Client: How does a binder grip a site made largely of loops, where greasy side chains mingle with polar backbone groups? My target is UPF0434 protein SCNRRL3882_5518.

Target: MKPDDPLLKILACPLDKGPLHLLAEEAGQEEALYNPRLRRRYPIVDGIPQLLPSSGEQVPDDEHEELLQRMAP

Starting minibinder: NNHNLSKKEIRKRIRAKILEFLENVKKGVKYPEPRSPEMILYIKLFIRYLVKKYSVKDAIEVVEEVLKEEEGLSELDREILKVMLEILKKMA

This is the structural model for those sequences.
């Protein structure tokens, strides 16, 4: 998924309906969608965002700070 | 991976994936408009997954079955399934 992917315009966090931010694939880190407000990360599996509430995982404080740096503006 | 799955089991798996996708749209798409360019892109991603793992023919049959028989489908669900069916039939 690219940072300018049109799909990102319509995706929302299932919990707060707010914007999701792409975490691009990097060495040792898979691509995902991130809610920095609730600190929840949603996987992208076979190119398909997994956006059920149960699909997300809570991100601890130290990892949250790292993820803020990976988010596109 | 069991490559000798029965046709009944294959259809059951396709049905489950379709219903899961509809729920993903409901939970994870703001202002879903089934025929918008962005929604069509999302539907095409899901179709690519289905036809890569299964077949176009089986996907068509299951989408038609869900439209006819599944209870509790919203109007949004039905429109998504109709778009899905249109795209699949162009591939067949």
């Amino acid at each position: 998924m690219k940072p300018d992917d049109p799909l990102l315009k319509i995706l929302a966090c299932p919990l707060d309906k707010g914007p999701l931010h792409l975490l691009a694939e990097e060495a040792g880190q898979e691509e995902a969608l991130y809610n920095p407000r609730l600190r929840r990360r949603y996987p992208i599996v076979d190119g398909i965002p997994q956006l059920l509430p149960s699909s997300g995982e809570q991100v601890p404080d130290d990892e949250h700070e790292e993820l803020l740096q990976r988010m596109a503006p | 991976n069991n490559h000798n799955l029965s046709k009944k089991e294959i259809r059951k798996r396709i049905r489950a994936k379709i219903l899961e996708f509809l729920e993903n749209v409901k939970k994870g798409v703001k202002y879903p408009e089934p025929r918008s360019p962005e929604m069509i892109l999302y539907i095409k991603l899901f179709i690519r997954y289905l036809v890569k793992k299964y077949s176009v023919k089986d996907a068509i049959e299951v989408v038609e079955e869900v439209l006819k028989e599944e209870e509790g489908l919203s109007e949004l669900d039905r429109e998504i399934l109709k778009v899905m069916l249109e795209i699949l039939k162009k591939m067949a």

Consultant: In general, it must cover hydrophobic surface without leaving buried polar groups unpaired. All structures and outcomes here are computed predictions, untested by experiment. Substitutions are always in the binder, and the residues they touch are the target's.

Client: What about glutamate 20 to tyrosine and lysine 26 to histidine, in helix 1?

Consultant: Glu20 grazes Gln50 and Leu52, and Lys26 grazes target Lys17. This variant is superior by the score and becomes the incumbent, the base for further substitutions. Tyr20 hydrogen-bonds to Gln50 and covers Leu52, probably contributing more than His26, whose contact stays marginal.

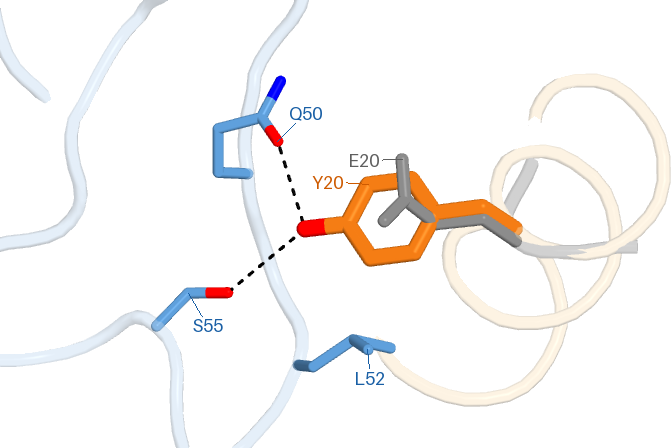
Glutamate 20 to tyrosine, old side chain gray and new orange, with target Gln50, Leu52 and Ser55 in blue. Dashes in these pictures mark polar contacts in a single prediction; only those that persist from model to model count as bonds in the text.

Client: Glutamate 23 to glutamine in helix 1, with methionine 39 to serine in helix 2?

Consultant: Glu23 rests on Leu52, and Met39 brushes Ile10. The result is far inferior, with no reliable placement on the target, so contacts cannot explain it.

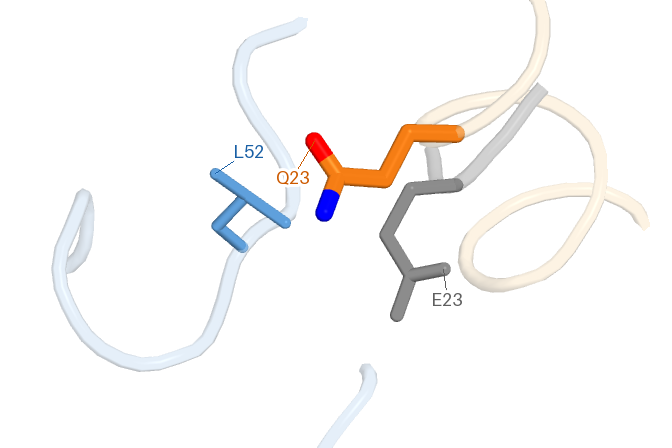
Glutamate 23 to glutamine, beside target Leu52.

Client: Tyrosine 20 to alanine, with leucine 45 to histidine in helix 2?

Consultant: Tyr20 engages Gln50 and Leu52, while Leu45 lies against Gly47 and Ile48. This pair is inferior. Ala20 loses contact and His45 only skims the target, suggesting lost hydrophobic cover at either position.

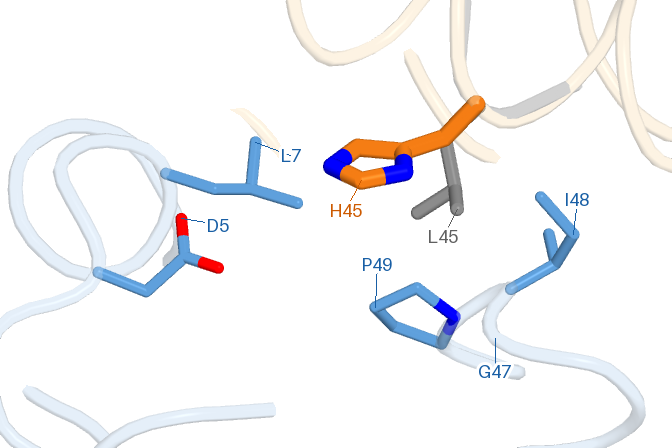
Leucine 45 to histidine, near target Asp5, Leu7 and Ile48.

Client: Lysine 27 to leucine in helix 1, and lysine 30 to tyrosine in the following loop?

Consultant: Lys27 touches Leu52 and Pro53, and Lys30 touches Ile10 and Ala12. The score is essentially level, so the incumbent stays. Leu27 gives up Pro53 and Tyr30 adds Leu11. Their backbone hydrogen bonds to target Lys17 and Ile10 persist, which may explain the tolerance.

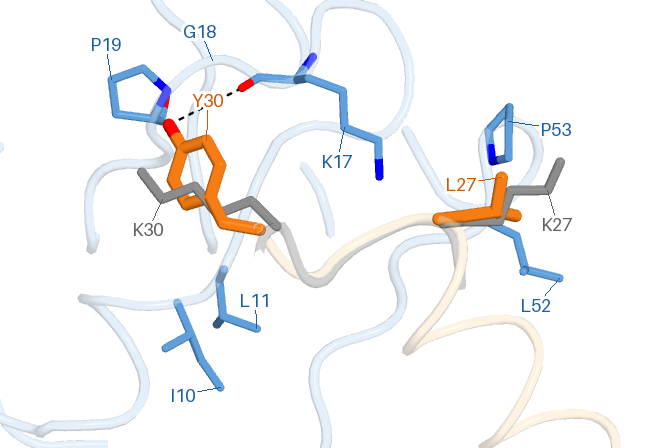
Lysine 27 to leucine and lysine 30 to tyrosine, with target Ile10, Leu11, Lys17 and Leu52.

Client: Lysine 27 to tryptophan and valine 29 to tryptophan?

Consultant: Lys27 meets Leu52 and Pro53, and Val29, in the loop, sits on Ile10. The variant is markedly inferior. Trp27 adds Pro14 and Trp29 adds Leu7 and Leu11, while binder Leu41 leaves Pro6. The extra bulk may disturb the fit.

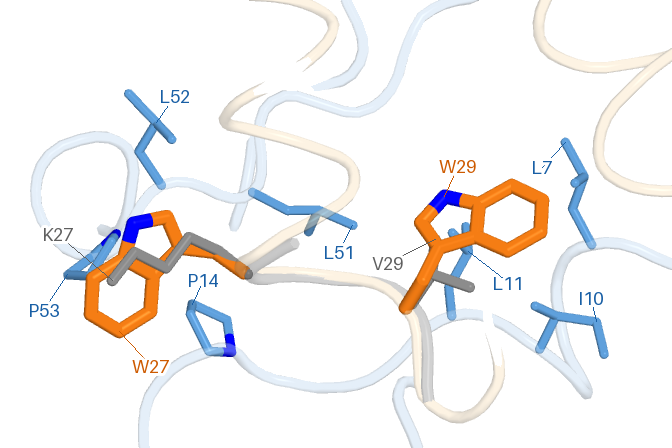
Lysine 27 to tryptophan and valine 29 to tryptophan, with target Leu7, Ile10, Pro14 and Leu52.

Client: Asparagine 24 to valine in helix 1, and tyrosine 42 to alanine in helix 2?

Consultant: Asn24 hydrogen-bonds to Leu51's backbone and touches Leu52, while Tyr42 covers Leu7 and Pro49. By the score this is far inferior, and no dependable complex emerges. Either loss could be responsible.

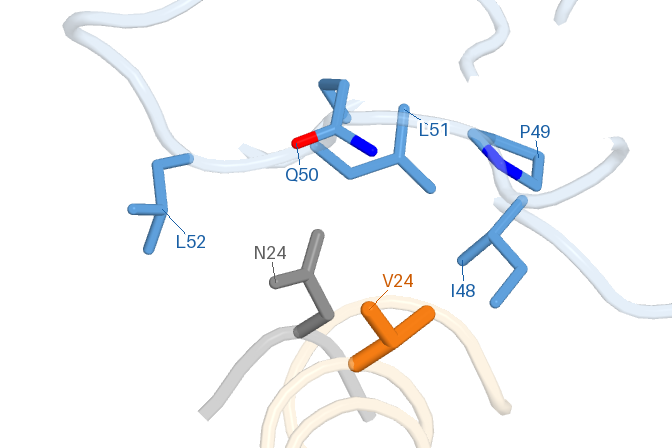
Asparagine 24 to valine, near target Pro49, Leu51 and Leu52.

Client: Lysine 27 to tyrosine, with leucine 41 to glutamate in helix 2?

Consultant: Lys27 lies on Leu52 and Pro53, and Leu41 on Pro6. This variant is superior, and both substitutions enter the incumbent. Tyr27 adds Pro14, Glu41 makes no lasting contact, and binder Asn24 trades Leu52 packing for a bond to Pro49's backbone. Aromatic rings suit proline surfaces, a plausible reason, though neither substitution is isolated.

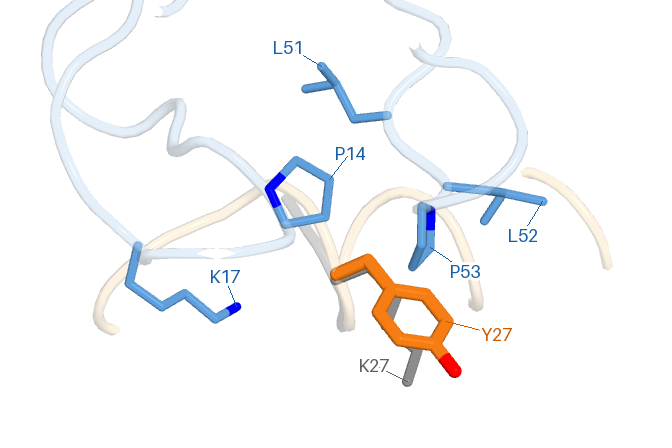
Lysine 27 to tyrosine, with target Pro14, Leu52 and Pro53.

Client: Lysine 17 to arginine in helix 1, plus leucine 45 to histidine?

Consultant: Binder Lys17 has no stable partner, and Leu45 touches Ile48. The outcome is inferior. Arg17 forms a salt bridge with Asp46 and His45 bonds to Gly47's backbone, but binder Glu38, Tyr42 and Tyr49 lose some packing. The polar gains apparently fail to compensate.

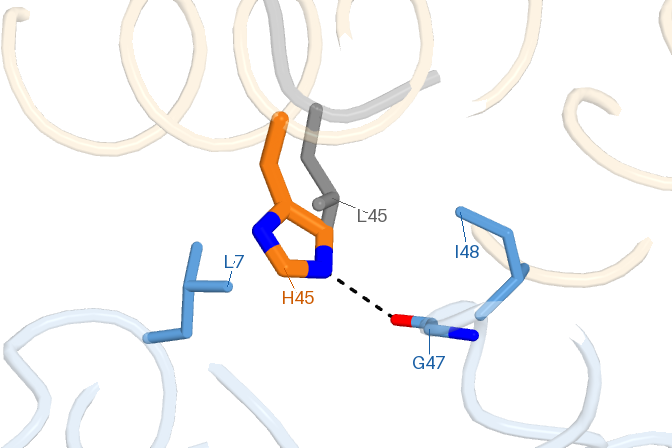
Leucine 45 to histidine, with target Leu7, Gly47 and Ile48.

Client: Lysine 17 to arginine with asparagine 24 to valine?

Consultant: Binder Lys17 is unengaged, while Asn24 bonds to the backbones of Pro49 and Leu51. This is inferior by a wide margin. Arg17 finds no partner, and Val24 touches Leu52 but lacks the amide for those bonds, the likely cost.

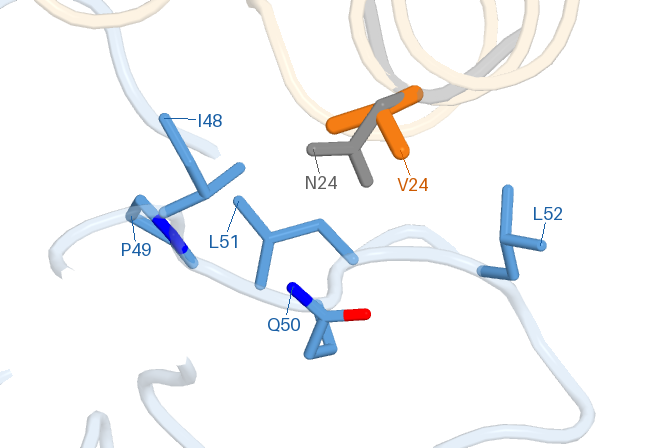
Asparagine 24 to valine, beside target Pro49 and Leu51.

Client: Lysine 17 to arginine with tyrosine 42 to alanine?

Consultant: Of the old residues, only Tyr42 holds the target, at Leu7, Leu11 and Pro49. The variant is far inferior, and its docking is uncertain. Stripping the ring from that hydrophobic patch is the likelier cause.

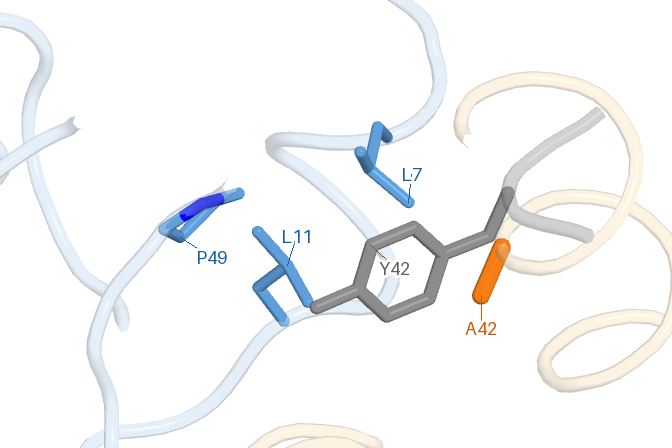
Tyrosine 42 to alanine, with target Leu7, Leu11 and Pro49.

Client: And tyrosine 42 to alanine with valine 56 to leucine, in helix 3?

Consultant: Tyr42 covers that patch, while Val56 is off the interface. Again the score is far inferior. Ala42 merely brushes Leu7 and Leu56 stays unengaged, further implicating the missing ring.

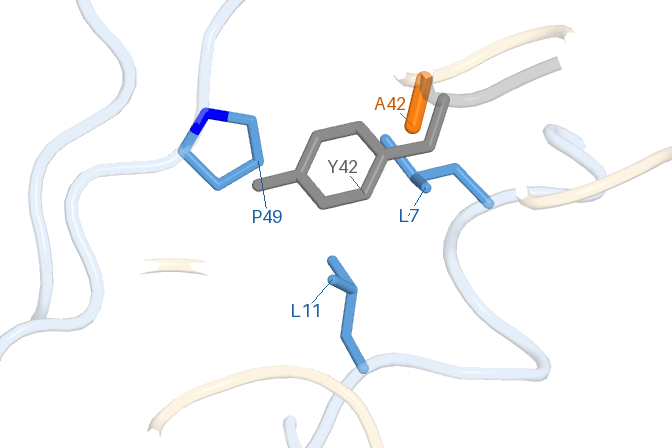
Tyrosine 42 to alanine, facing target Leu7, Leu11 and Pro49.

Client: Asparagine 24 to valine, with tyrosine 54 to phenylalanine in a loop?

Consultant: Asn24 bonds to the target's backbone, and Tyr54 has no regular contact. This proves greatly inferior. Val24 meets Leu52, binder Tyr27 leaves it, and Phe54 stays uninvolved, pointing toward position 24.

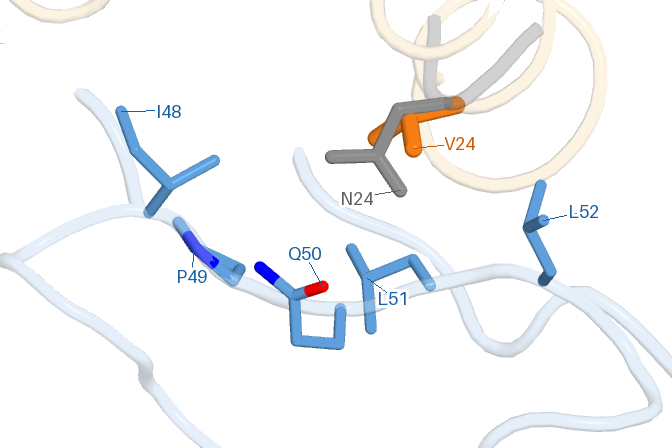
Asparagine 24 to valine, along target Ile48 through Leu52.

Client: Asparagine 24 to valine, with tyrosine 49 to methionine in helix 2?

Consultant: Asn24 holds Pro49 and Leu51, and binder Tyr49 lies on Asp46 and Ile48. The variant is far inferior. Met49 keeps those contacts, so Val24's missing hydrogen bonds again look responsible.

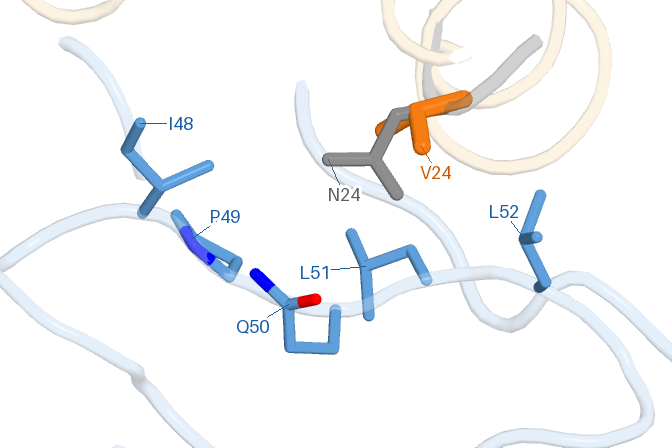
Asparagine 24 to valine, opposite target Pro49, Gln50 and Leu51.

Client: Valine 29 to leucine and lysine 30 to glutamine?

Consultant: Val29 touches Ile10, while Lys30 bonds to Ile10's backbone and rests on Ala12. The result is sharply inferior. Both replacements gain bonds to target Lys17, and Leu29 reaches Leu11 as binder Tyr42 loses it. Like tryptophan, leucine may be too large at 29, though Gln30 also gives up Ala12.

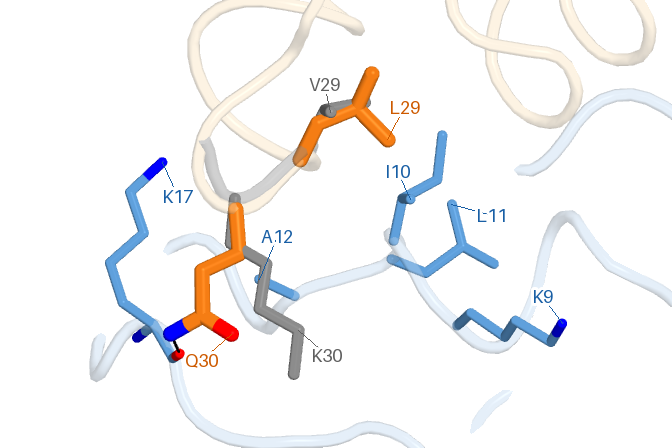
Valine 29 to leucine and lysine 30 to glutamine, with target Ile10, Leu11, Ala12 and Lys17.

Client: Leucine 45 to tyrosine and lysine 53 to leucine, both in helix 2?

Consultant: Leu45 touches Ile48, and Lys53 skims Asp46. This is inferior by the score. Tyr45 adds Leu7 and a bond to Gly47's backbone, while Leu53 disengages. The contacts do not clearly explain the decline.

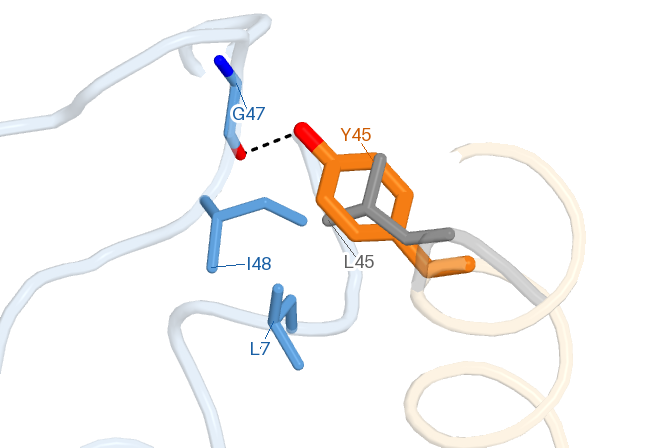
Leucine 45 to tyrosine, with target Leu7, Gly47 and Ile48.

Client: Tyrosine 20 to methionine and tyrosine 27 to asparagine?

Consultant: Tyr20 engages Gln50 and Leu52, and Tyr27 spans Pro14, Leu52 and Pro53. The pair is inferior to the incumbent. Met20 loses Gln50 and Asn27 loses Pro14, suggesting that the rings provide useful reach.

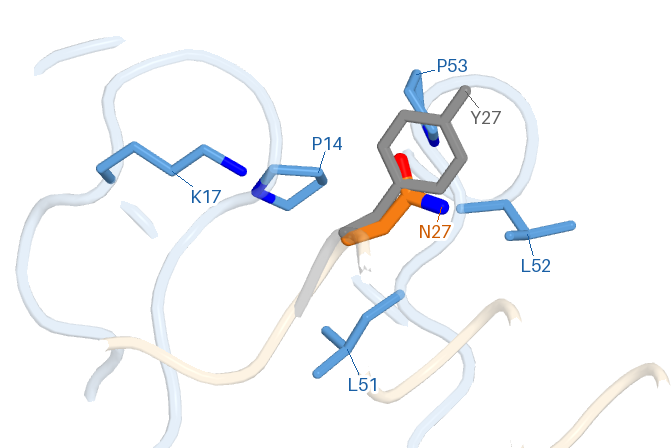
Tyrosine 27 to asparagine, with target Pro14, Leu52 and Pro53.

Client: Glutamate 23 to aspartate and asparagine 24 to serine?

Consultant: Glu23 now only grazes Leu52, while Asn24 bonds to Pro49 and Leu51. This variant is inferior. Both replacements just brush Leu52, and although binder Tyr20 gains a bond to Ser55, serine seems too short to bridge the target's backbone.

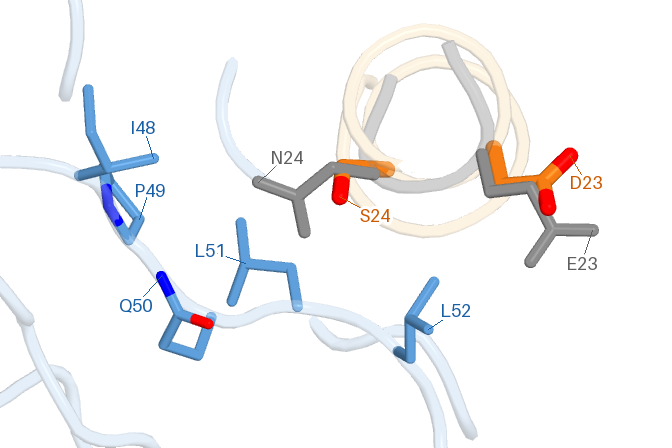
Asparagine 24 to serine and glutamate 23 to aspartate, near target Pro49, Leu51 and Leu52.

Client: Tyrosine 20 to leucine and glycine 28 to alanine?

Consultant: Tyr20 holds Gln50 and Leu52, and Gly28, ending helix 1, bonds backbone to backbone with Ala12. The score is far inferior. Leu20 loses Gln50, Ala28 keeps its bond and meets Leu51, and binder Asn24 and Tyr42 both lose Pro49. The added methyl may wedge the surfaces apart, though its effect is not isolated.

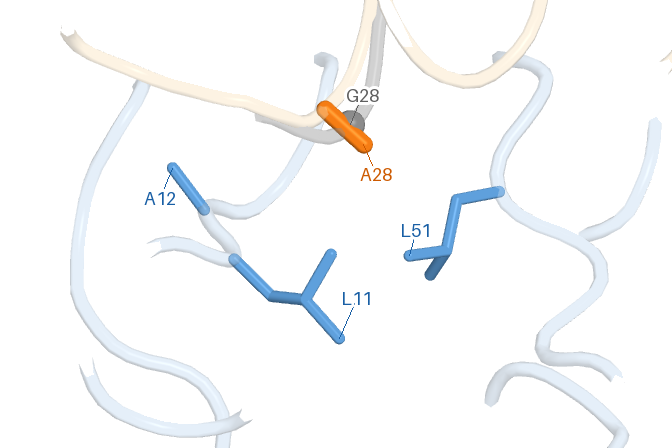
Glycine 28 to alanine, with target Leu11, Ala12 and Leu51.

Client: Which design is best overall?

Consultant: The incumbent carrying Tyr20, His26, Tyr27 and Glu41. It is far superior to the start by the score, with a confidently predicted interface.

Final sequence: NNHNLSKKEIRKRIRAKILYFLENVHYGVKYPEPRSPEMIEYIKLFIRYLVKKYSVKDAIEVVEEVLKEEEGLSELDREILKVMLEILKKMA

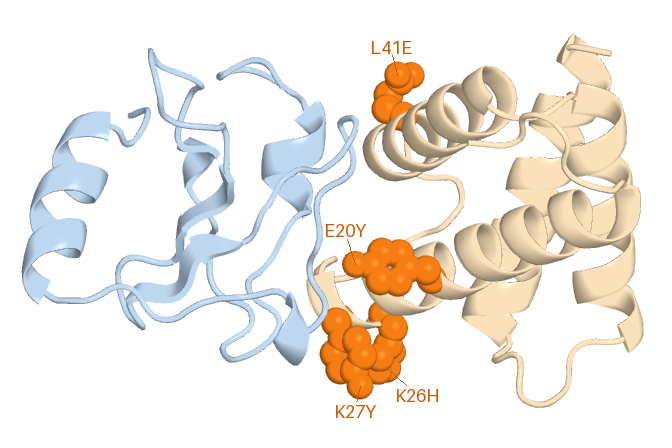
The final complex, target pale blue and binder pale orange, with side chains that differ from the start as orange spheres.

Client: So what does this target want?

Consultant: The predictions favor hydrogen bonds to its backbone, surrounded by hydrophobic packing. The strongest case is for binder Asn24, whose amide bridges target Pro49 and Leu51, and binder Tyr42, whose ring covers Leu7, Leu11 and Pro49. They also favor tyrosine at 20, against Gln50 and Leu52, and at 27, against Pro14, Leu52 and Pro53.

Because substitutions come in pairs, single preferences remain inferences. The binder appears best served by glycine at 28, compact valine at 29 and leucine at 45. Avoid enlarging 28 or 29, putting polar rings at 45, or changing Glu23 and Met39 together, and do not assume that extra contacts mean stronger predicted binding.